Target, lipoate--protein ligase from Candidatus Bathyarchaeota archaeon (possibly one domain of it): MSGANSKIFLLALKTLNLSAGSLKIFLFWWFSMLRAEYKAEGGKLIKVQLKKEDDKIGFIRITGDFFMHPEDLIEDFEKALLGCPINEDVITKVIRDFINERRATLLGATPEDFAKCIIKAGGNVG
Starting minibinder, 63 residues: GPEEELRRLLRIAADAAEGFMREMARMIARGEASERTLRRPFRDFMDFMDELRDRIMRALRRL

Modelled complex:
């Protein structure tokens, strides 16, 4: 667990008298996620939360100001990225294929923009 | 001050996580839990936690 996230988790343990093991595990997991934001010139903000598993995407959450329609596709979009190697070209292709297959409308961000944000998150220490 | 604010925000985060876990447990006991039925509740919960994390990080930086 990286620096600032480790400190917050330890403070929570000391201050809040947490008794449930599952609560402690969840808070540790939540504080330890890798995070990044990315906004291309003329584009909208992309935010990524990421857990790596064996150099692949183990968990991912994507939010931001871009437009995706139908809007409930966002969860399927996140799911399509699970197990994907953290490699910009591979991620870009997976995203392009998802958009085409589902005939999704995507405005304010390109597949490349999402891939850059994911790579940025994967390079952070937390 | 920032220390008191940080403790308050951490309590709110812990309470929210506990509440979500209780709701999940309730859904499991009723046979209502599945990937489909949990998607929206989990997403709403994570949105709240994200907002709270931003406030926690700001308070931490002021210590």
């Amino acid at each position: 667990m990286s620096g600032a996230n480790s400190k917050i988790f330890l403070l929570a343990l000391k201050t809040l008298n947490l008794s449930a093991g599952s609560l402690k595990i969840f808070l540790f997991w939540w504080f330890s996620m890798l995070r990044a934001e990315y906004k291309a010139e003329g584009g909208k903000l992309i935010k990524v939360q990421l857990k790596k598993e064996d150099d692949k995407i183990g968990f991912i959450r994507i939010t931001g100001d871009f437009f995706m329609h139908p809007e409930d596709l966002i969860e399927d979009f996140e799911k399509a990225l699970l197990g994907c190697p953290i490699n910009e070209d591979v991620i870009t292709k997976v995203i392009r294929d998802f958009i085409n297959e589902r005939r999704a409308t995507l405005l304010g961000a390109t597949p490349e923009d999402f891939a850059k944000c994911i790579i940025k998150a994967g390079g952070n220490v937390g | 001050g920032p220390e008191e604010e940080l403790r308050r925000l951490l309590r709110i985060a812990a309470d929210a996580a506990e509440g979500f876990m209780r709701e999940m447990a309730r859904m499991i006991a009723r046979g209502e839990a599945s990937e489909r039925t949990l998607r929206r509740p989990f997403r709403d919960f994570m949105d709240f936690m994200d907002e709270l994390r931003d406030r926690i990080m700001r308070a931490l930086r002021r210590l």

Enzymes of this family attach lipoate to partner proteins. The site is largely greasy. Helical target residues Ala4, Ile8, Leu11, Ala12, Leu23, Phe26, Leu27, Trp29, Trp30 and Phe31 supply most of it, and the target's Leu16 and Leu18 add to it from a loop. Around this surface lie charged target residues: Lys47 and Arg61 on strands, and Glu75, Glu78 and Lys79 on a helix.

The starting binder met this site with two helices. On helix 1, Leu6 and Leu10 rested against the target's Leu11, while Ala17 and Met21 reached Phe26. On helix 2, Phe45 also lay against the target's Phe26, Met49 against Trp30, and Ile56, Met57 and Leu60 against Ile8. Charged binder residues worked around them: Glu35 paired with the target's Lys79, Arg43 with Glu75 and Glu78, Asp47 and Asp50 with Arg61, and Asp54 with Lys47.

No binding measurement supports anything below: the structures and the outcomes were both computed. Each mutant carried one swap and was compared with the incumbent, the best design up to that point.

## Mutant 1: E18K

The first swap replaced an acid with a base on helix 1 of the binder. In the incumbent, here the starting design, Glu18 sat at the edge of the interface, making only slight contact with the target's Leu23. The swap was predicted to be harmful, and the starting design remained the incumbent. Lys18 actually lay more fully against Leu23 than Glu18 had, so the contacts do not explain the loss.

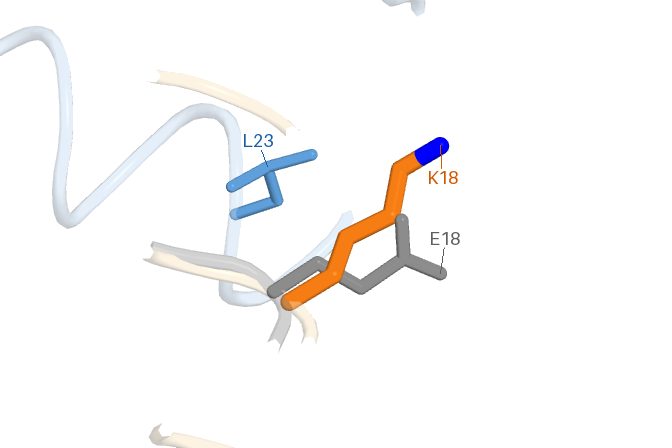
Close-up of E18K beside the target's Leu23, with the old side chain in gray, the new one in orange and the target in blue. Only one of the repeated predictions is pictured each time, with dashes for its possible hydrogen bonds; the text goes by what most predictions agree on, which may be fewer bonds.

## Mutant 2: M46W

Met46, on helix 2 of the binder, rested against the target's Arg61. The swap exchanged its slim, flexible side chain for the largest aromatic one. Predicted affinity decreased sharply, and the incumbent was kept. The model could not place the mutant on the target with any confidence, so there were no new contacts to read. One possible reason is that the bulk of tryptophan was hard to accommodate here.

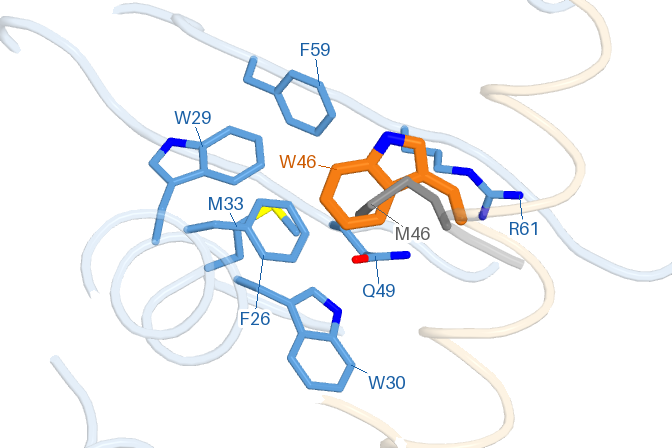
Close-up of M46W with the target's Phe26, Trp29, Trp30, Met33, Gln49, Phe59 and Arg61.

## Mutant 3: R53E

Arg53, further along helix 2, lay against the target's Trp30 and Arg35 and hydrogen-bonded to Asn5. Its positive charge also sat close to that of Arg35. The swap put a shorter, negative side chain in its place. By the model, this mutant was far less likely to bind, and it was not carried forward. Again no trustworthy pose emerged. Removing the like charge near Arg35 was evidently not enough; perhaps the small acid was a poor cover for the aromatic Trp30.

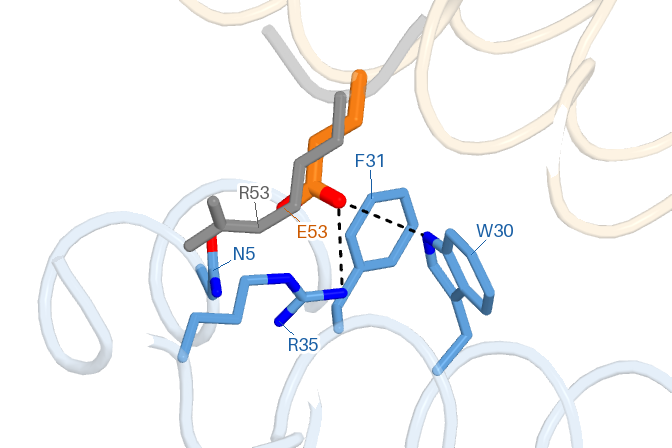
Close-up of R53E with the target's Asn5, Trp30, Phe31 and Arg35.

## Mutant 4: L60Y

Leu60 lies near the end of helix 2, where it touched the target's Ile8. The swap brought in a larger, aromatic side chain with a polar hydroxyl. It was predicted to strengthen binding, and L60Y became the new incumbent. Tyr60 kept Ile8 and added the target's Ala4 and Lys7, probably because the longer side chain covers more surface. Elsewhere, the binder's Ala13 now met Trp30 and its Met46 met Trp29, while its Arg7 let go of Thr15.

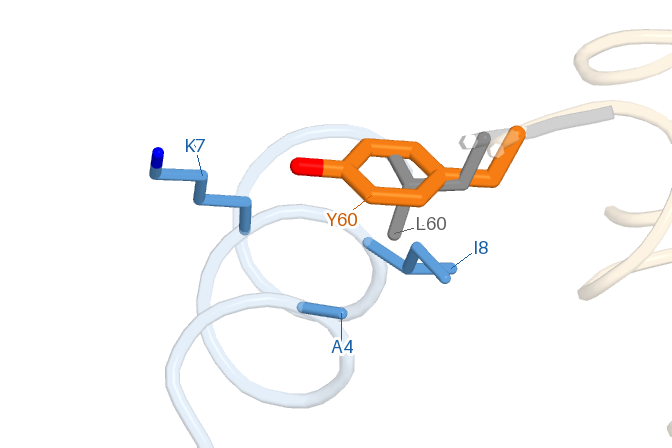
Close-up of L60Y with the target's Ala4, Lys7 and Ile8.

## Mutant 5: R53Y

This swap returned to position 53, where Arg53 still held the target's Asn5, Trp30 and Arg35 in the L60Y incumbent. An aromatic side chain now replaced the charged one. Predicted affinity increased, and R53Y joined L60Y in the incumbent. Tyr53 kept the hydrogen bond to Asn5 and the contacts with Trp30 and Arg35, and it gained Phe31. An aromatic ring likely suits the target's Trp30 and Phe31 better than a charged chain does. The binder's Arg39 lost its salt bridge with Asp76, apparently at no great cost.

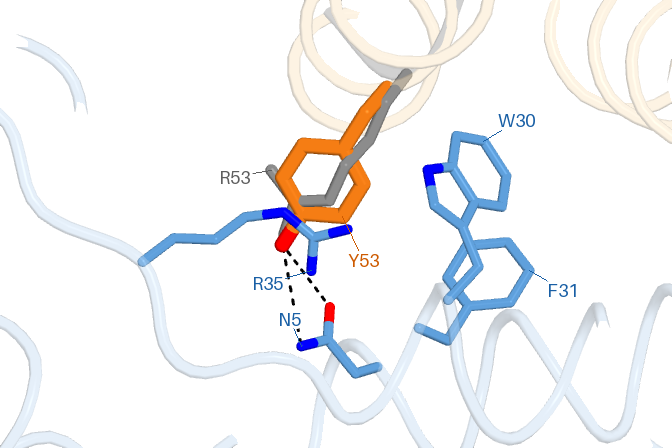
Close-up of R53Y with the target's Asn5, Trp30, Phe31 and Arg35.

## Mutant 6: E18P

At position 18 of the binder, Glu18 made only glancing contact with the target's Ser19 and Leu23. The swap placed a proline within helix 1. Binding was predicted to weaken greatly, and the incumbent stood. Pro18 did rest against Leu23, but the binder's Met21 lost both Ser22 and Leu23. Proline fits poorly inside a helix, so a disturbed helix 1 is the likely cause.

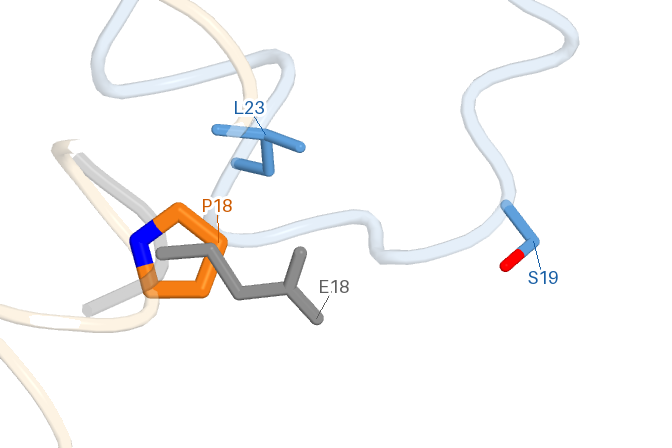
Close-up of E18P with the target's Ser19 and Leu23.

## Mutant 7: M46Q

By now Met46 touched three target residues: Phe26, Trp29 and Arg61. The swap kept a side chain of similar length but made its end polar. The modelled interaction got weaker, and the incumbent was retained. Gln46 hydrogen-bonded to Arg61 but lost both aromatic neighbors, and the binder's Arg43 lost its hydrogen bond to the backbone of Ile62 and its contact with Ile74. A polar amide was probably a poor match for Phe26 and Trp29.

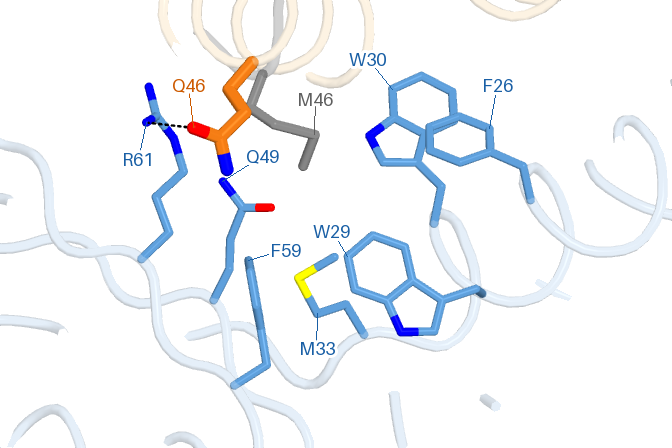
Close-up of M46Q with the target's Phe26, Trp29, Trp30, Met33, Gln49, Phe59 and Arg61.

## Mutant 8: R11M

Arg11, on helix 1 of the binder, lay along the target's Leu16. The swap removed its charge and left a flexible, greasy side chain. It was predicted to be harmless, with no real change in either direction, so the incumbent was not replaced. Met11 kept the contact with Leu16. Nearby, the binder's Ala14 reached Leu16 as well, and its Arg7 hydrogen-bonded to Thr15. These small gains did not register in the prediction.

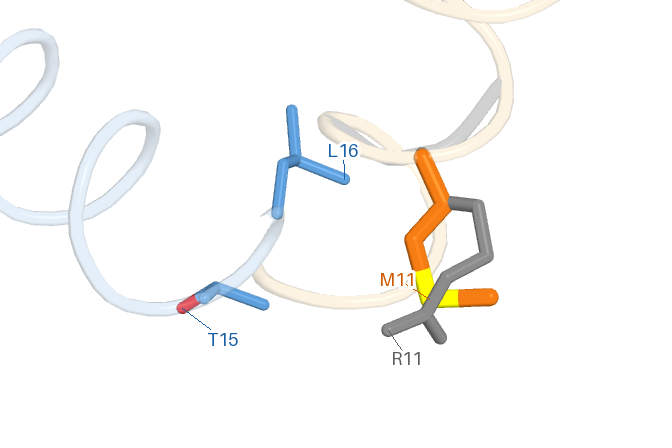
Close-up of R11M with the target's Thr15 and Leu16.

## Mutant 9: R40A

Arg40, on helix 2, had no lasting contact with the target. The swap cut it back to a small, uncharged side chain. Predicted affinity stayed about level, and the incumbent was unchanged. Ala40 touched nothing on the target either, which fits a position outside the working interface.

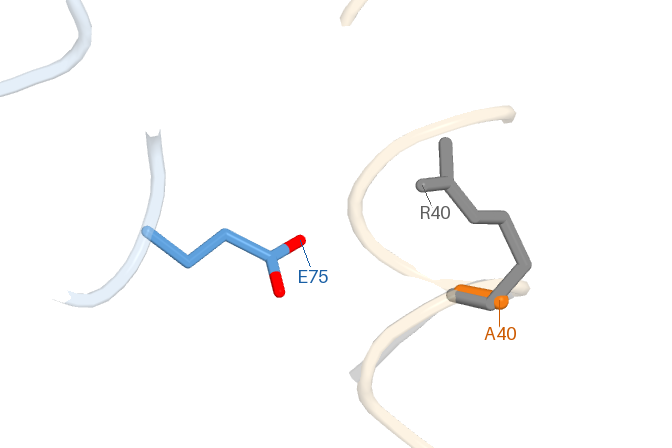
Close-up of R40A with the target's Glu75.

## Mutant 10: F48Y

Phe48 was another helix 2 residue without a steady target contact. The swap added a single hydroxyl to its ring. By the model, the mutant was about as likely to bind as the incumbent, which was kept. Tyr48 found no partner on the target, so the added polarity had nothing there to act on.

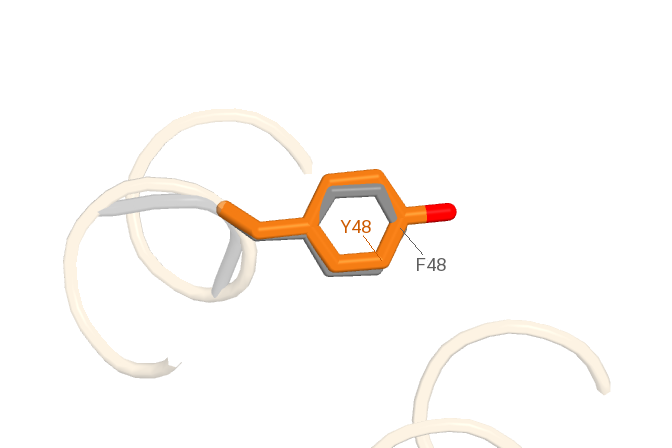
Close-up of F48Y, where no target residue is close enough to be drawn.

## Mutant 11: L10H

Leu10 sat in the greasy center of the helix 1 contact, touching the target's Ile8, Leu11, Ala12 and Phe31. The swap replaced it with a polar ring. The modelled interaction became much weaker, and the mutant was dropped. His10 kept none of the four contacts. Other binder residues lost ground too: Arg11 with Leu16, Tyr53 with Asn5, and Tyr60 with Lys7. The likely reason is that histidine is too polar for so greasy a pocket.

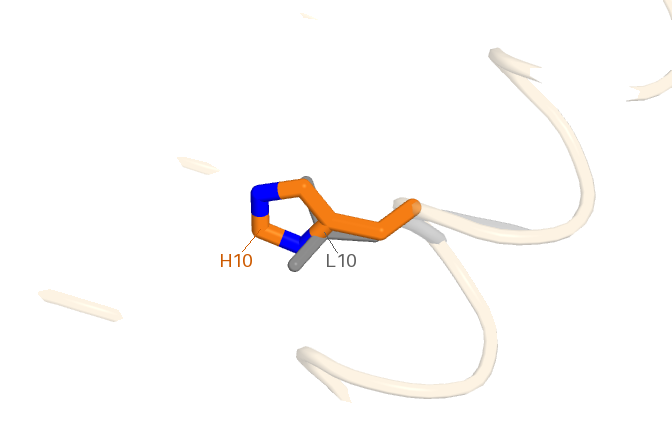
Close-up of L10H, with the old binder laid onto the new pose and no target residue close enough to be drawn.

## Mutant 12: F45K

On helix 2, Phe45 lay against the target's Phe26. The swap traded its aromatic ring for a charged, flexible chain. It was predicted to weaken binding, and the incumbent remained in place. Lys45 made no steady contact with the target, and a new touch between the binder's Glu18 and Leu23 did not make up for it. Losing a greasy partner for Phe26 is the probable reason.

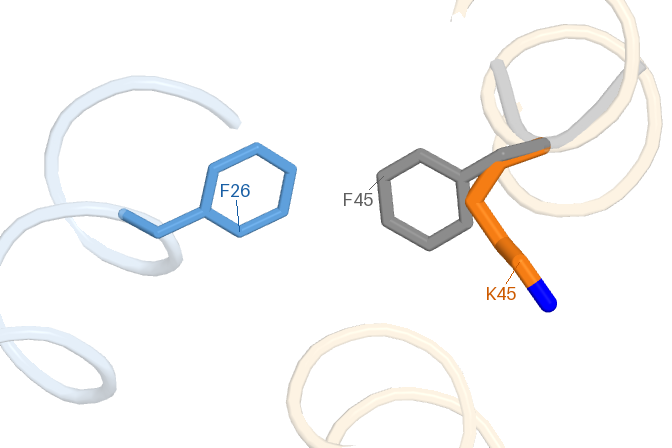
Close-up of F45K with the target's Phe26.

## Mutant 13: A59T

Ala59, near the end of helix 2, made no steady contact with the target. The swap introduced a slightly larger, polar side chain. The prediction barely moved, and the incumbent was kept. Thr59 did not reach the target either, consistent with a position that has little part in binding.

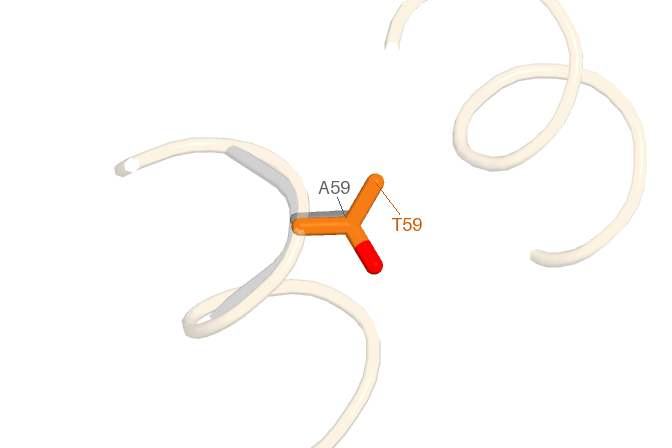
Close-up of A59T, where no target residue is close enough to be drawn.

## Mutant 14: Y60Q

Tyr60, carried forward from L60Y, touched the target's Ala4, Lys7 and Ile8. The swap replaced its ring with a polar, unbranched side chain. Predicted affinity held roughly steady, and Tyr60 stayed in the incumbent. Gln60 kept only Ile8, while the side chain of the binder's Arg11 gained a hydrogen bond to the backbone of Leu16. That gain may have offset the lost contacts, so an aromatic ring does not appear essential here.

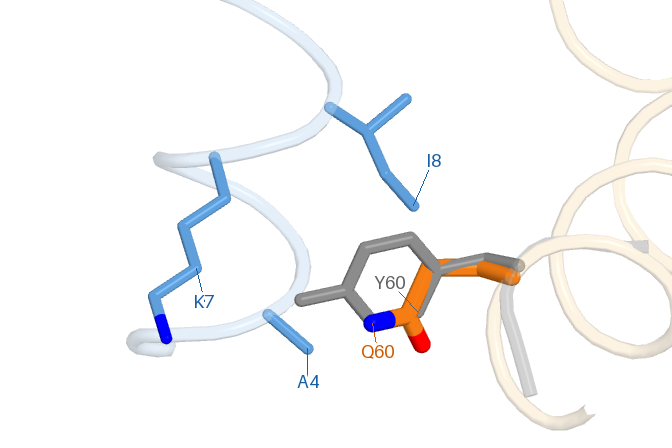
Close-up of Y60Q with the target's Ala4, Lys7 and Ile8.

## Mutant 15: E35Y

Glu35, on helix 2, formed a salt bridge with the target's Lys79. The swap gave up that charge for an aromatic side chain. The change was predicted to be neutral, and the incumbent was not displaced. Tyr35 only grazed Glu75 and Lys79, while the binder's Arg7 gained a hydrogen bond to Thr15. The salt bridge therefore seems to have contributed little on balance.

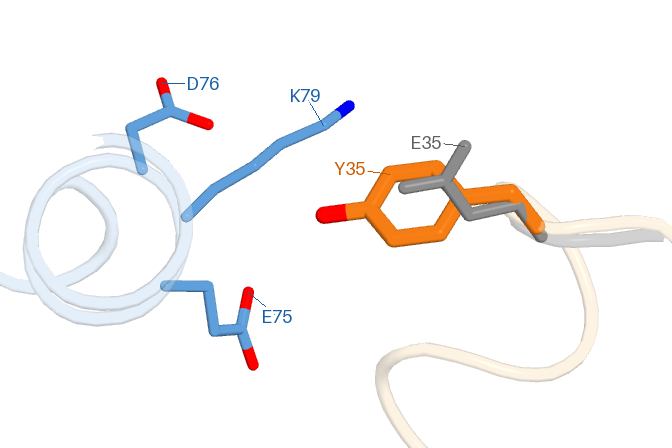
Close-up of E35Y with the target's Glu75, Asp76 and Lys79.

## Mutant 16: R11E

Position 11 came up again, with Arg11 still lying along the target's Leu16. This swap reversed its charge. The model saw no meaningful difference, and the incumbent was kept. Glu11 also stayed against Leu16. With Arg, Met and Glu all predicted to be about equal here, charge at this position probably matters little.

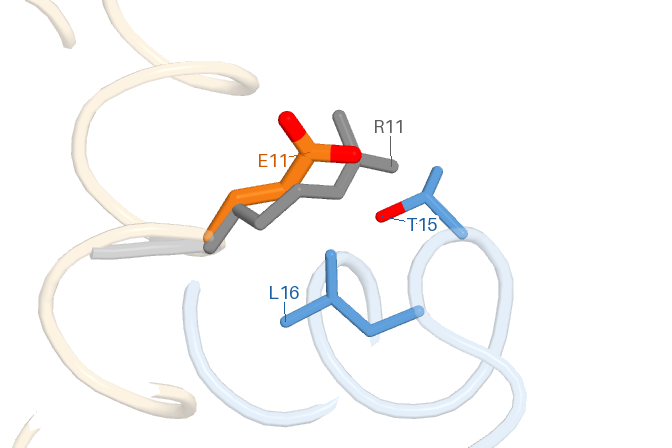
Close-up of R11E with the target's Thr15 and Leu16.

## Mutant 17: L6E

Leu6, near the start of helix 1, rested against the target's Leu11. The swap put a negative charge there. The mutant was less likely to bind, by the model, and the incumbent was retained. Glu6 made only faint contact with Ile8 and Leu11. The binder's Leu10 and Met57 lost Ile8, its Tyr60 lost Ala4, and its Asp50 gained Gln49. A charged side chain is probably a poor partner for the target's Leu11.

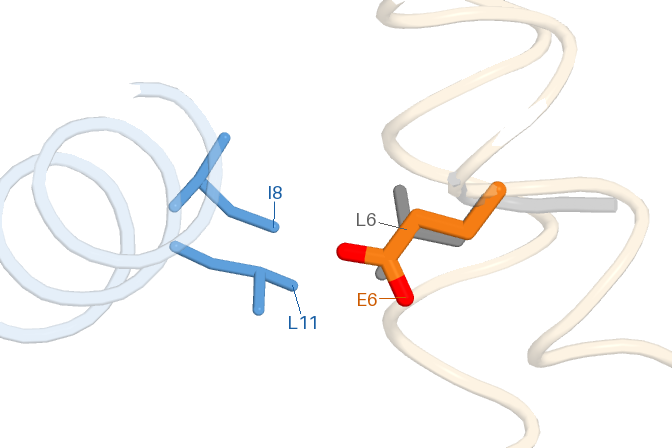
Close-up of L6E with the target's Ile8 and Leu11.

## The final design

Final design, the starting binder with L60Y + R53Y: GPEEELRRLLRIAADAAEGFMREMARMIARGEASERTLRRPFRDFMDFMDELYDRIMRAYRRL

Its predicted affinity was far higher than that of the starting design, and its modelled interface was a confident one.

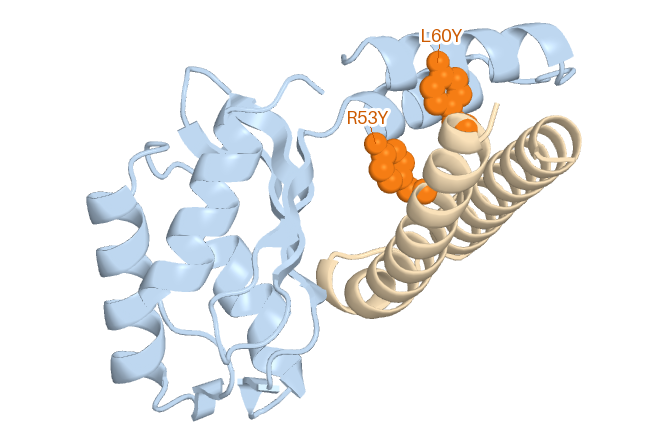
The whole final complex, with the target in pale blue, the binder in pale orange and the side chains that differ from the start as orange spheres.

## What this target wants from a binder

The predictions favor a binder that keeps its greasy contacts greasy. On helix 1, Leu6 and Leu10 cover the target's Leu11, and Leu10 also reaches Ile8, Ala12 and Phe31; a charge at position 6 or a histidine at position 10 was predicted to cost affinity. On helix 2, Phe45 and Met46 serve the target's Phe26. Lysine at 45 looked harmful, as did glutamine at 46, and tryptophan at 46 looked far worse, so position 46 seems to want a side chain that is both greasy and moderate in size.

Position 53 favors tyrosine, beside the target's Asn5, Trp30, Phe31 and Arg35; arginine was weaker by prediction, and glutamate much weaker than arginine. At position 60, tyrosine was predicted to improve on leucine, but glutamine did about as well as tyrosine, so reach or some polarity may matter more than the ring.

Position 18 is best left as glutamate: lysine was predicted to be harmful for no visible reason, and proline, which probably disturbs the helix, much more so. Position 11 tolerated every side chain tried. Position 35 did not depend on its salt bridge, and the single swaps at 40, 48 and 59, away from the target, changed little. The other charged pairs, such as Arg43 with Glu75 and Glu78, or Asp47 with Arg61, were never swapped, so their worth remains open.